# Fitting a nanobody to a NUDIX hydrolase

The nanobody covers a patch of helices and loops near the C-terminus of a NUDIX hydrolase from Pseudomonadota, along with part of a neighboring strand. This surface mixes charged side chains, small polar groups and hydrophobic spots.

Target sequence: MAGVEVDPQMKEISNVILMRDNKILLGLRSADRATFPGCWAVPGGHLEPGETAEEAALREMQEELGVSVGNLSVLEPIALEADNQSILFHMFTATQWQGGEPLIQNEEHSKIHWFSITEACVLENLALEGYRKCFSALTED

Starting nanobody: EVQLVESGGGLVQAGESLRLSCAASGSSGEFDFMGWYRQPPGKQREGVAAIIGKDKKYYAESVKGRFAISKANAKNTVYLQMNSLRPEDTAVYYCKVALGWNSYWGQGTQVTVSS

A model of the two together, with the target as the first chain:
């Protein structure tokens, strides 16, 4: 299971980049969040006990944006170490979903926006710098 | 601690060129991101150009075809060649570099383009 790797204190997060018309969907984290307030982030969240990264990704898309994603493509994860913490971001893309237009379902984000890949790569206030490399891989052409 | 020093700004006439440079010191490794941002008078800071990873380059639409970003990895230095400058390019230009969790900003250098 994804949560039983070599580092028992590793936190695992699943993120899904919804893609449409050569744009990606990011959420602006609410100003009152404890971490990365006012930064653009890829939607997602922590794995729950016993969940795979894919299961968490699907659950988070329903909870945060009200969409049911049917098929995920796996990207290179983002692995970060800070102080005495290891965090692994499982990164996915999805180009098809049910449930209509993605809409904010909770207070974690103050808004969502579709960015072109170029716009996203140079946003000043991305929650993770590692996103830029992830986004840049999406423009393979 | 990483420190950034920008240079190359100044006052020029429309149609002329400037070359900005930004040297990073205090890092033991190569950066995953090196980029330029600008803050026009009375406006929010905006992205101009970036190099991500080894050599993927990105440009804001307003500067595409006029500006060129490059880097010298041996010197941890990023450059911005700004050609065909316009009055609307007037701004304080900042470099930014990033590796892992950490990002670092330069102090800014003024570019003023008169008509």
């Amino acid at each position: 299971m994804a949560g039983v790797e070599v580092d028992p204190q590793m936190k695992e997060i699943s993120n899904v980049i919804l893609m449409r018309d050569n744009k990606i969907l990011l959420g602006l984290r609410s100003a009152d969040r404890a971490t990365f307030p006012g930064c653009w982030a890829v939607p997602g969240g922590h794995l729950e006990p016993g969940e795979t990264a894919e299961e968490a990704a699907l659950r988070e898309m329903q909870e945060e944006l009200g969409v049911s994603v049917g098929n995920l493509s796996v990207l290179e994860p983002i692995a970060l170490e800070a102080d005495n913490q290891s965090i692994l971001f499982h990164m996915f893309t999805a180009t098809q979903w049910q449930g209509g237009e993605p809409l904010i379902q909770n207070e974690e984000h103050s808004k969502i926006h579709w960015f072109s890949i170029t716009e996203a790569c140079v946003l000043e206030n991305l929650a993770l710098e590692g996103y830029r490399k992830c986004f840049s891989a999406l423009t393979e052409d | 601690e990483v420190q950034l020093v920008e240079s190359g700004g100044g006052l020029v006439q429309a149609g002329e060129s400037l070359r900005l440079s930004c040297a990073a010191s205090g890092s033991s490794g190569e950066f995953d991101f090196m980029g330029w941002y600008r803050q026009p008078p009375g406006k929010q800071r905006e992205g101009v150009a970036a190099i991500i990873g080894k050599d993927k380059k990105y440009y804001a639409e307003s500067v595409k075809g006029r500006f060129a970003i490059s880097k010298a990895n041996a010197k941890n230095t990023v450059y911005l060649q700004m050609n065909s400058l316009r009055p609307e390019d007037t701004a304080v230009y900042y470099c930014k570099v990033a590796l892992g969790w950490n990002s670092y900003w330069g102090q800014g250098t003024q570019v003023t383009v008169s008509s």

Every structure and outcome here comes from computed predictions of the interface, not from measurement. Residues are numbered sequentially along each chain, without an antibody numbering scheme. Each mutant is made from, and compared with, the best nanobody so far, called the template.

## 1. Ile52→Gln

Ile52, in the binder's CDR2 loop, rests against target Cys121, Arg132, Lys133 and Ser136. What happens when it becomes a polar glutamine?

Predicted affinity falls sharply, and the template stays. The model cannot place the mutant reliably. An amide probably pays to shed its water at a site that suits a compact hydrocarbon.

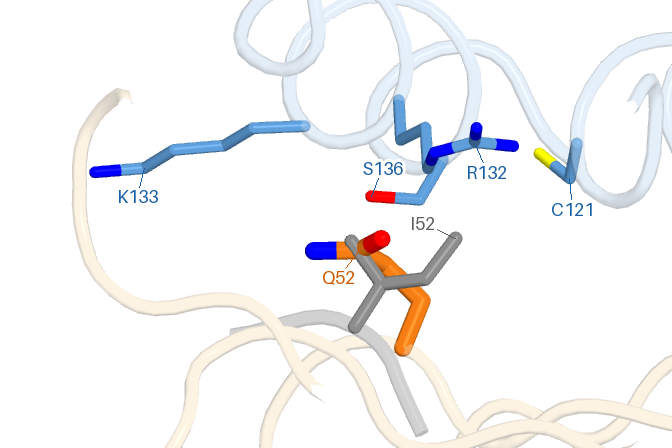
Ile52→Gln, with the old side chain gray, the new one orange, and target Cys121, Arg132, Lys133 and Ser136 blue. Each close-up shows one of several predicted models, with close polar atoms joined by dashes; the text counts only contacts that most of the models share.

## 2. Lys56→Arg/Tyr58→Arg/Gly100→Arg

Binder Lys56 and Tyr58 hydrogen-bond to the backbone of target Ser136. Tyr58 also lies against target Thr118 and Cys121 and hydrogen-bonds to Thr139, while binder Gly100 grazes target Glu129. How do three arginines fare here?

The calculation strongly disfavors them, and they are dropped. No dependable binding geometry emerges. Lost ring packing, added positive charge or reduced loop flexibility could each be responsible.

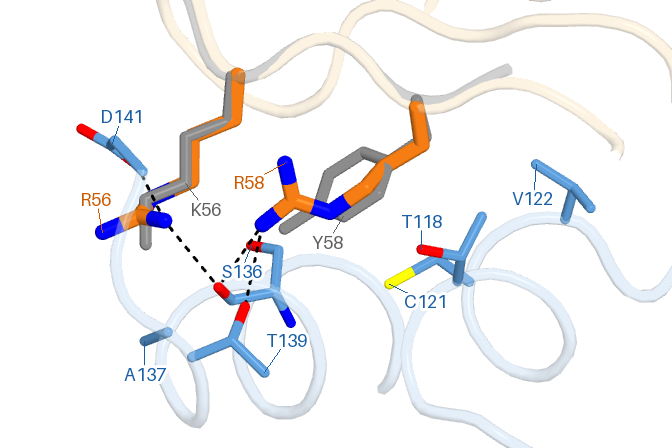
Lys56→Arg/Tyr58→Arg near target Thr118, Cys121, Ser136, Thr139 and Asp141.

## 3. Leu99→Tyr

Binder Leu99 sits in CDR3 but has no consistent contact with the target. Does a larger, aromatic side chain make a difference?

Predicted affinity is about the same, so leucine stays. Tyrosine finds no lasting partner either, which suggests that this side chain contributes little to the interface.

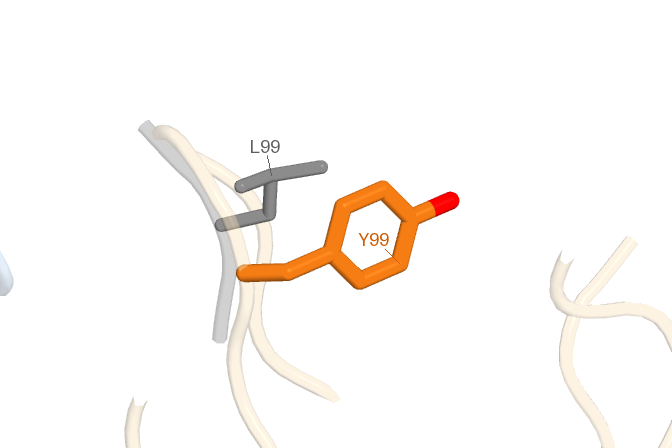
Leu99→Tyr, with no target residue close enough to draw.

## 4. Ser28→Asp

Ser28, in the binder's CDR1, also lacks a regular partner on the target. What does a negative charge do there?

The predicted effect is neutral, and the template is unchanged. Aspartate makes no persistent contact and is probably too distant for its charge to matter.

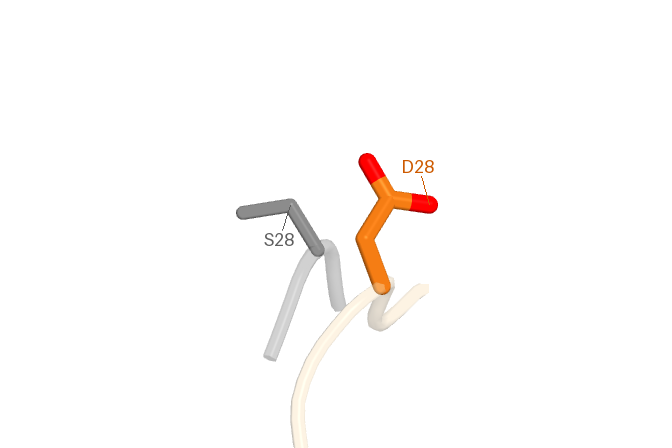
Ser28→Asp, with no target residue in drawing range.

## 5. Trp101→Leu

Binder Trp101, in CDR3, leans on target Phe36 and Leu80. What follows from shrinking it to leucine?

The modelled interaction holds level, and tryptophan is retained. Leucine still touches target Leu80, and binder Lys56 gains a hydrogen bond to the backbone of target Thr139. The large ring appears dispensable.

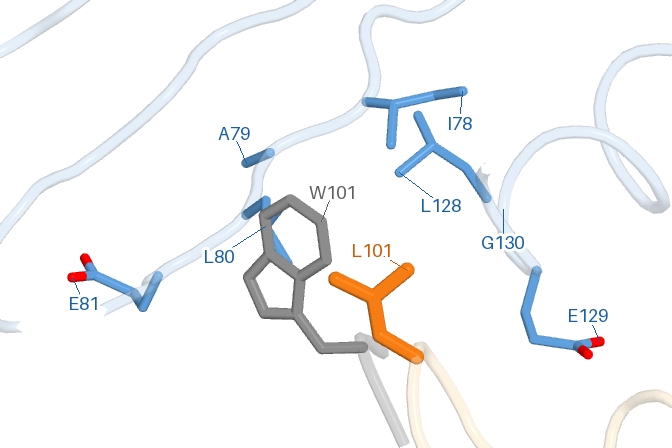
Trp101→Leu beside target Ile78, Leu80, Leu128 and Glu129.

## 6. Asp32→Leu/Ala50→Pro/Tyr59→Arg

Binder Asp32 in CDR1, and Ala50 and Tyr59 in CDR2, only brush target Lys133, Val122 and Thr118, respectively. What comes of replacing them together?

By the model, this mutant is far less likely to bind, and it is set aside. Its placement is too uncertain to read contacts from. Proline may distort the backbone, or removing a negative charge near target Lys133 may be costly, but neither mutation is tested alone.

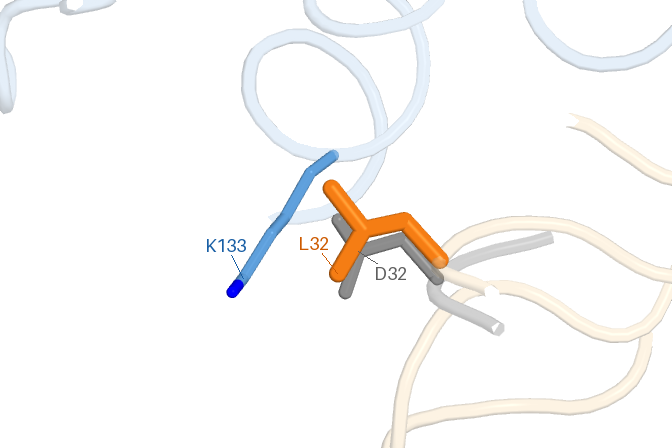
Asp32→Leu near target Lys133, with the mutant laid onto the template's pose.

## 7. Phe33→Trp

In CDR1, binder Phe33 lies against target Arg132. How does the site respond to a bigger ring?

The predicted effect is strongly negative, so the mutation is discarded. No trustworthy complex is found. Tryptophan often stacks well on arginine, but there may be too little room for it here.

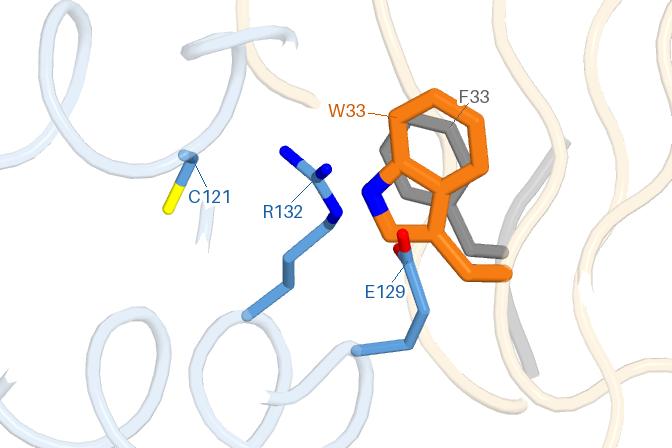
Phe33→Trp with target Cys121, Glu129 and Arg132.

## 8. Trp101→Met

The template still has Trp101 against target Phe36 and Leu80. How does a flexible methionine compare?

Predicted affinity hardly moves, and the template stands. Methionine nestles among target Ile78, Leu80 and Leu128, and binder Lys56 again bonds to the backbone of target Thr139. The hydrophobic side chains tried here seem roughly interchangeable.

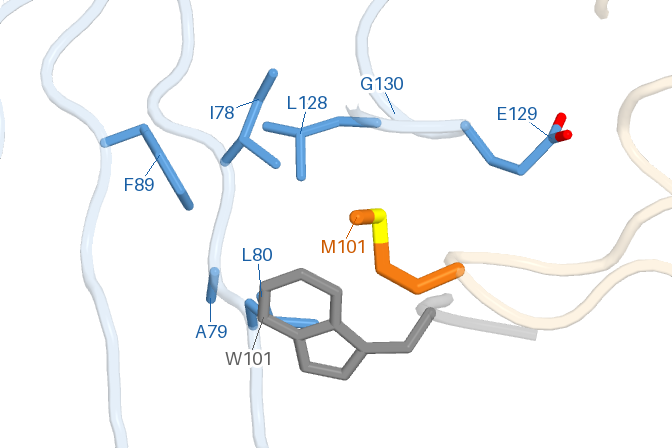
Trp101→Met among target Ile78, Leu80, Phe89 and Leu128.

## 9. Ile52→Leu

Binder Ile52 touches target Cys121, Arg132, Lys133 and Ser136. Does it matter where its side chain branches?

The modelled interaction gets weaker, and isoleucine stays. Leucine keeps target Arg132 and Ser136 but loses Cys121 and Lys133, while binder Tyr58 loses its hydrogen bond to target Thr139. Since the two residues are isomers, shape is the likely cause.

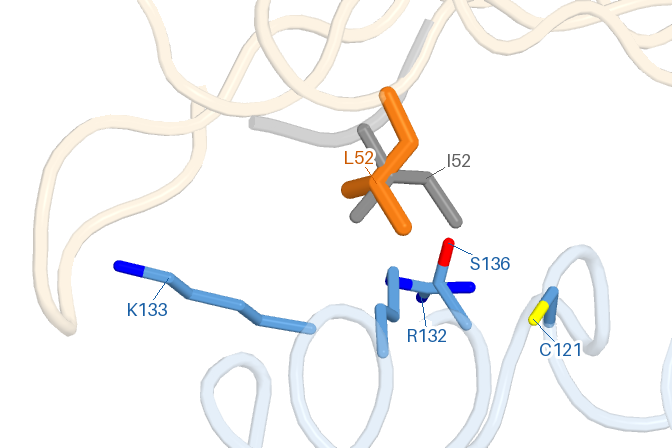
Ile52→Leu against target Cys121, Arg132, Lys133 and Ser136.

## 10. Ile52→Tyr

What if the same binder isoleucine, set between target Cys121, Arg132, Lys133 and Ser136, gives way to tyrosine?

Predicted affinity drops steeply, and the mutant is not kept. The model settles on no convincing arrangement, perhaps because the ring crowds the target helix. Together with glutamine and leucine, this points to a site selective for size, shape and polarity.

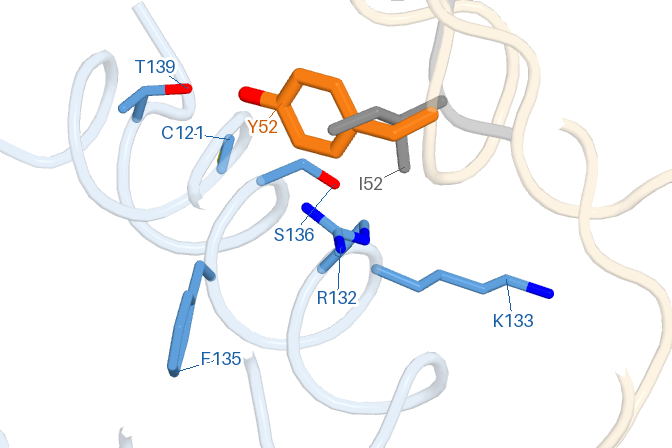
Ile52→Tyr laid onto the template's pose, near target Cys121, Arg132, Lys133, Phe135 and Ser136.

## 11. Phe33→Leu/Ile52→Leu/Tyr58→His

Binder Phe33 and Ile52 both touch target Arg132, while binder Ile52 and Tyr58 share target Cys121 and Ser136. What happens when this whole cluster is reshaped?

Predicted affinity rises, and this mutant becomes the template. His58 hydrogen-bonds to target Thr118 and Ser136, Leu52 touches target Cys121, Arg132 and Ser136, and Leu33 only skims target Arg132.

Elsewhere, binder Tyr37 gains a hydrogen bond to target Arg132, and binder Lys56 gains one to the backbone of target Thr139, plus a salt bridge to Asp141. Binder Ser103 and Trp105 lose their packing against target Glu129 and Glu124. The new polar contacts may outweigh these losses, but this mutant cannot show which mutation is responsible.

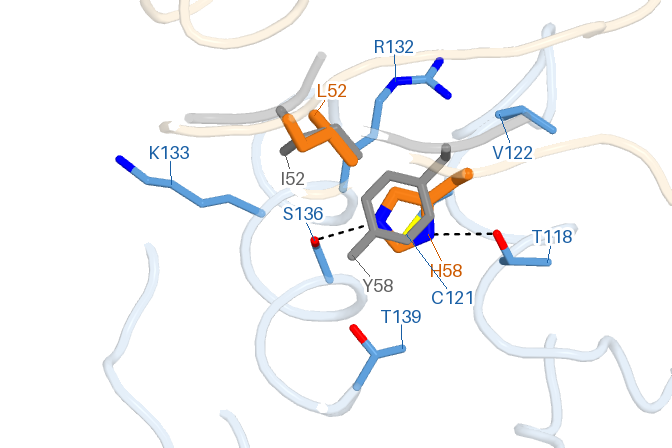
Ile52→Leu/Tyr58→His with target Thr118, Cys121, Arg132 and Ser136.

## 12. Leu52→Ile

In the new template, Leu52 meets target Cys121, Arg132 and Ser136. What does isoleucine do in this setting?

The calculation favors it, making this the template. Ile52 recovers the contact with target Lys133, which binder Asp32 now also touches, though binder Lys56 no longer rests on target Ser136. Isoleucine thus outperforms leucine in both backgrounds, so the previous gain probably came despite Leu52.

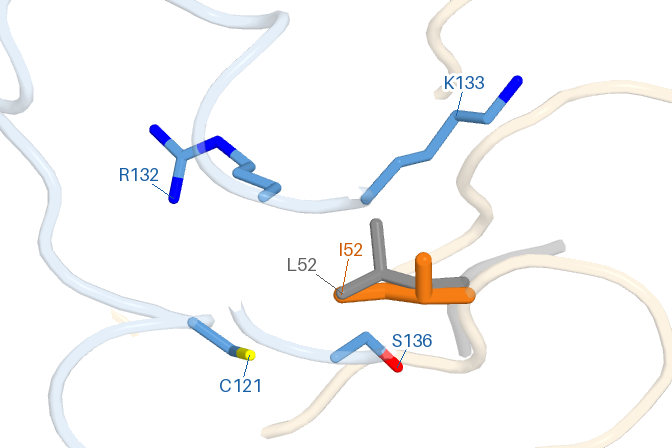
Leu52→Ile beside target Cys121, Arg132, Lys133 and Ser136.

## 13. His58→Tyr

Binder His58 sits against target Cys121 and hydrogen-bonds to target Thr118 and Ser136. How does the original tyrosine compare now?

The modelled interaction becomes much weaker, so histidine remains. Tyrosine covers the same residues without those hydrogen bonds, and the backbone of binder Tyr59 loses its bond to target Thr118. Renewed packing of binder Ala98 and Trp105 against target Glu129 and Glu124 does not compensate. The smaller histidine ring probably positions its polar atoms better for this site.

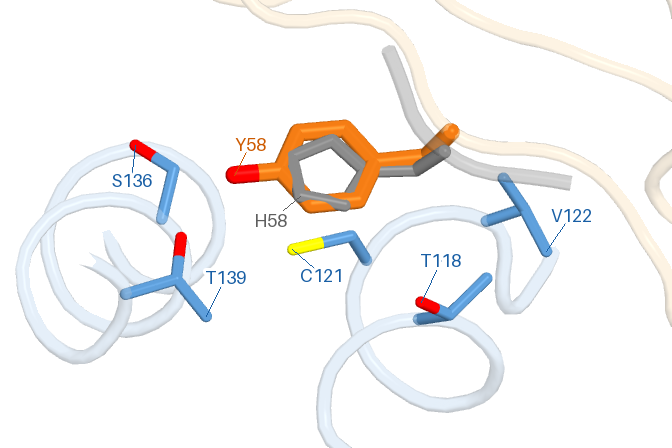
His58→Tyr near target Thr118, Cys121, Val122, Ser136 and Thr139.

## 14. Tyr59→Asp

Binder Tyr59 hydrogen-bonds through its backbone to target Thr118. What is the effect of a short acidic side chain here?

Predicted affinity is essentially unchanged, and tyrosine stays. Aspartate has only glancing contact with target Thr118, suggesting that neither the ring nor that backbone bond is decisive.

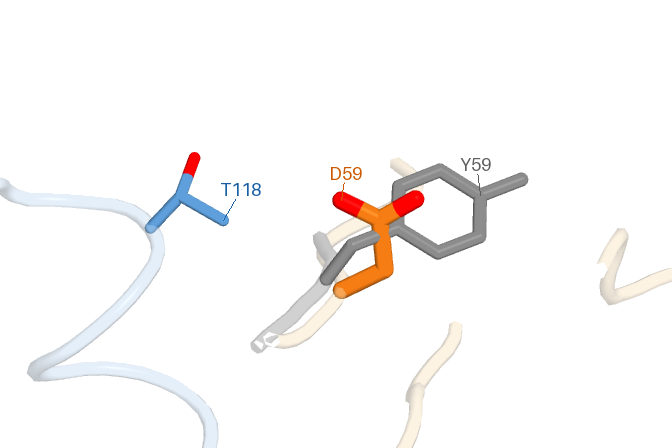
Tyr59→Asp next to target Thr118.

## 15. Trp101→Glu

In the current template, Trp101 spreads over target Ile78, Ala79, Leu80, Leu128 and Gly130, and hydrogen-bonds to the Ala79 backbone. How does a charged residue fare on this largely nonpolar patch?

The predicted effect is positive, and the mutation is adopted. Glutamate lies along target Leu80, Leu128 and Glu129 and hydrogen-bonds to the backbone of Glu129 and Gly130. These two residues begin a helix, where exposed backbone NH groups often welcome a carboxylate. Leucine and methionine cannot make such side-chain bonds, which may explain their neutral results, although they were tried on an earlier template.

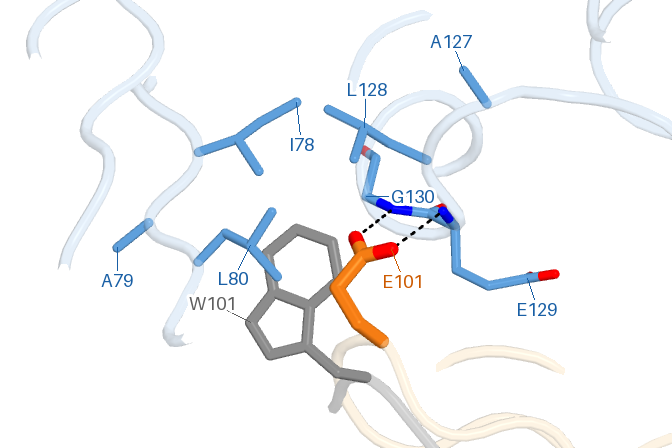
Trp101→Glu with target Leu80, Leu128, Glu129 and Gly130.

## What this target wants from a binder

The best design carries Phe33→Leu/Tyr58→His/Trp101→Glu and, by the model, is far more likely to bind than the starting nanobody.

Final sequence: EVQLVESGGGLVQAGESLRLSCAASGSSGEFDLMGWYRQPPGKQREGVAAIIGKDKKHYAESVKGRFAISKANAKNTVYLQMNSLRPEDTAVYYCKVALGENSYWGQGTQVTVSS

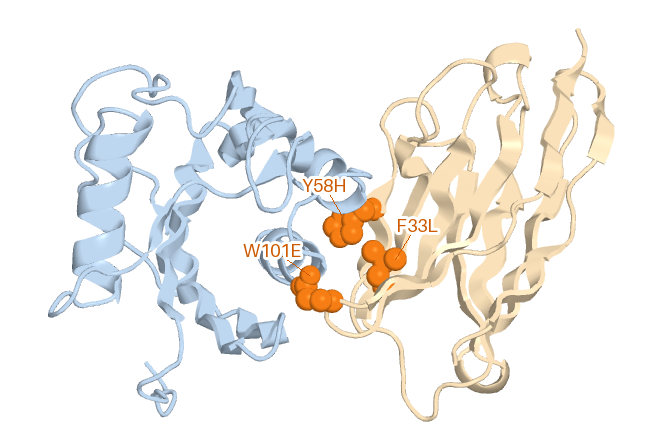
The final complex, with the target pale blue, the binder pale orange and side chains that differ from the start as orange spheres.

The predictions favor a binder with compact, β-branched isoleucine at 52, histidine at 58 to hydrogen-bond with target Thr118 and Ser136, and glutamate at 101 to meet the backbone of target Glu129 and Gly130. Leucine is accommodated at binder position 33, though its own contribution is never isolated.

Around these positions, binder Asp32, Arg45 and Lys96 form salt bridges with target Lys133, Glu124 and Glu129, respectively. Binder Tyr37 hydrogen-bonds to target Val122 and Arg132, and binder Lys56 to target Ser136 and Thr139. None of these binder residues is mutated alone, so their importance is inferred from the modelled contacts.

The predictions disfavor glutamine, tyrosine and, less severely, leucine at binder position 52, as well as tryptophan at 33 and a return to tyrosine at 58. The triple-arginine and proline-containing mutants are disfavored as combinations, while the single mutations at 28, 59 and 99 make little difference. Overall, the calculation favors close shape matching and well-placed hydrogen bonds over added bulk.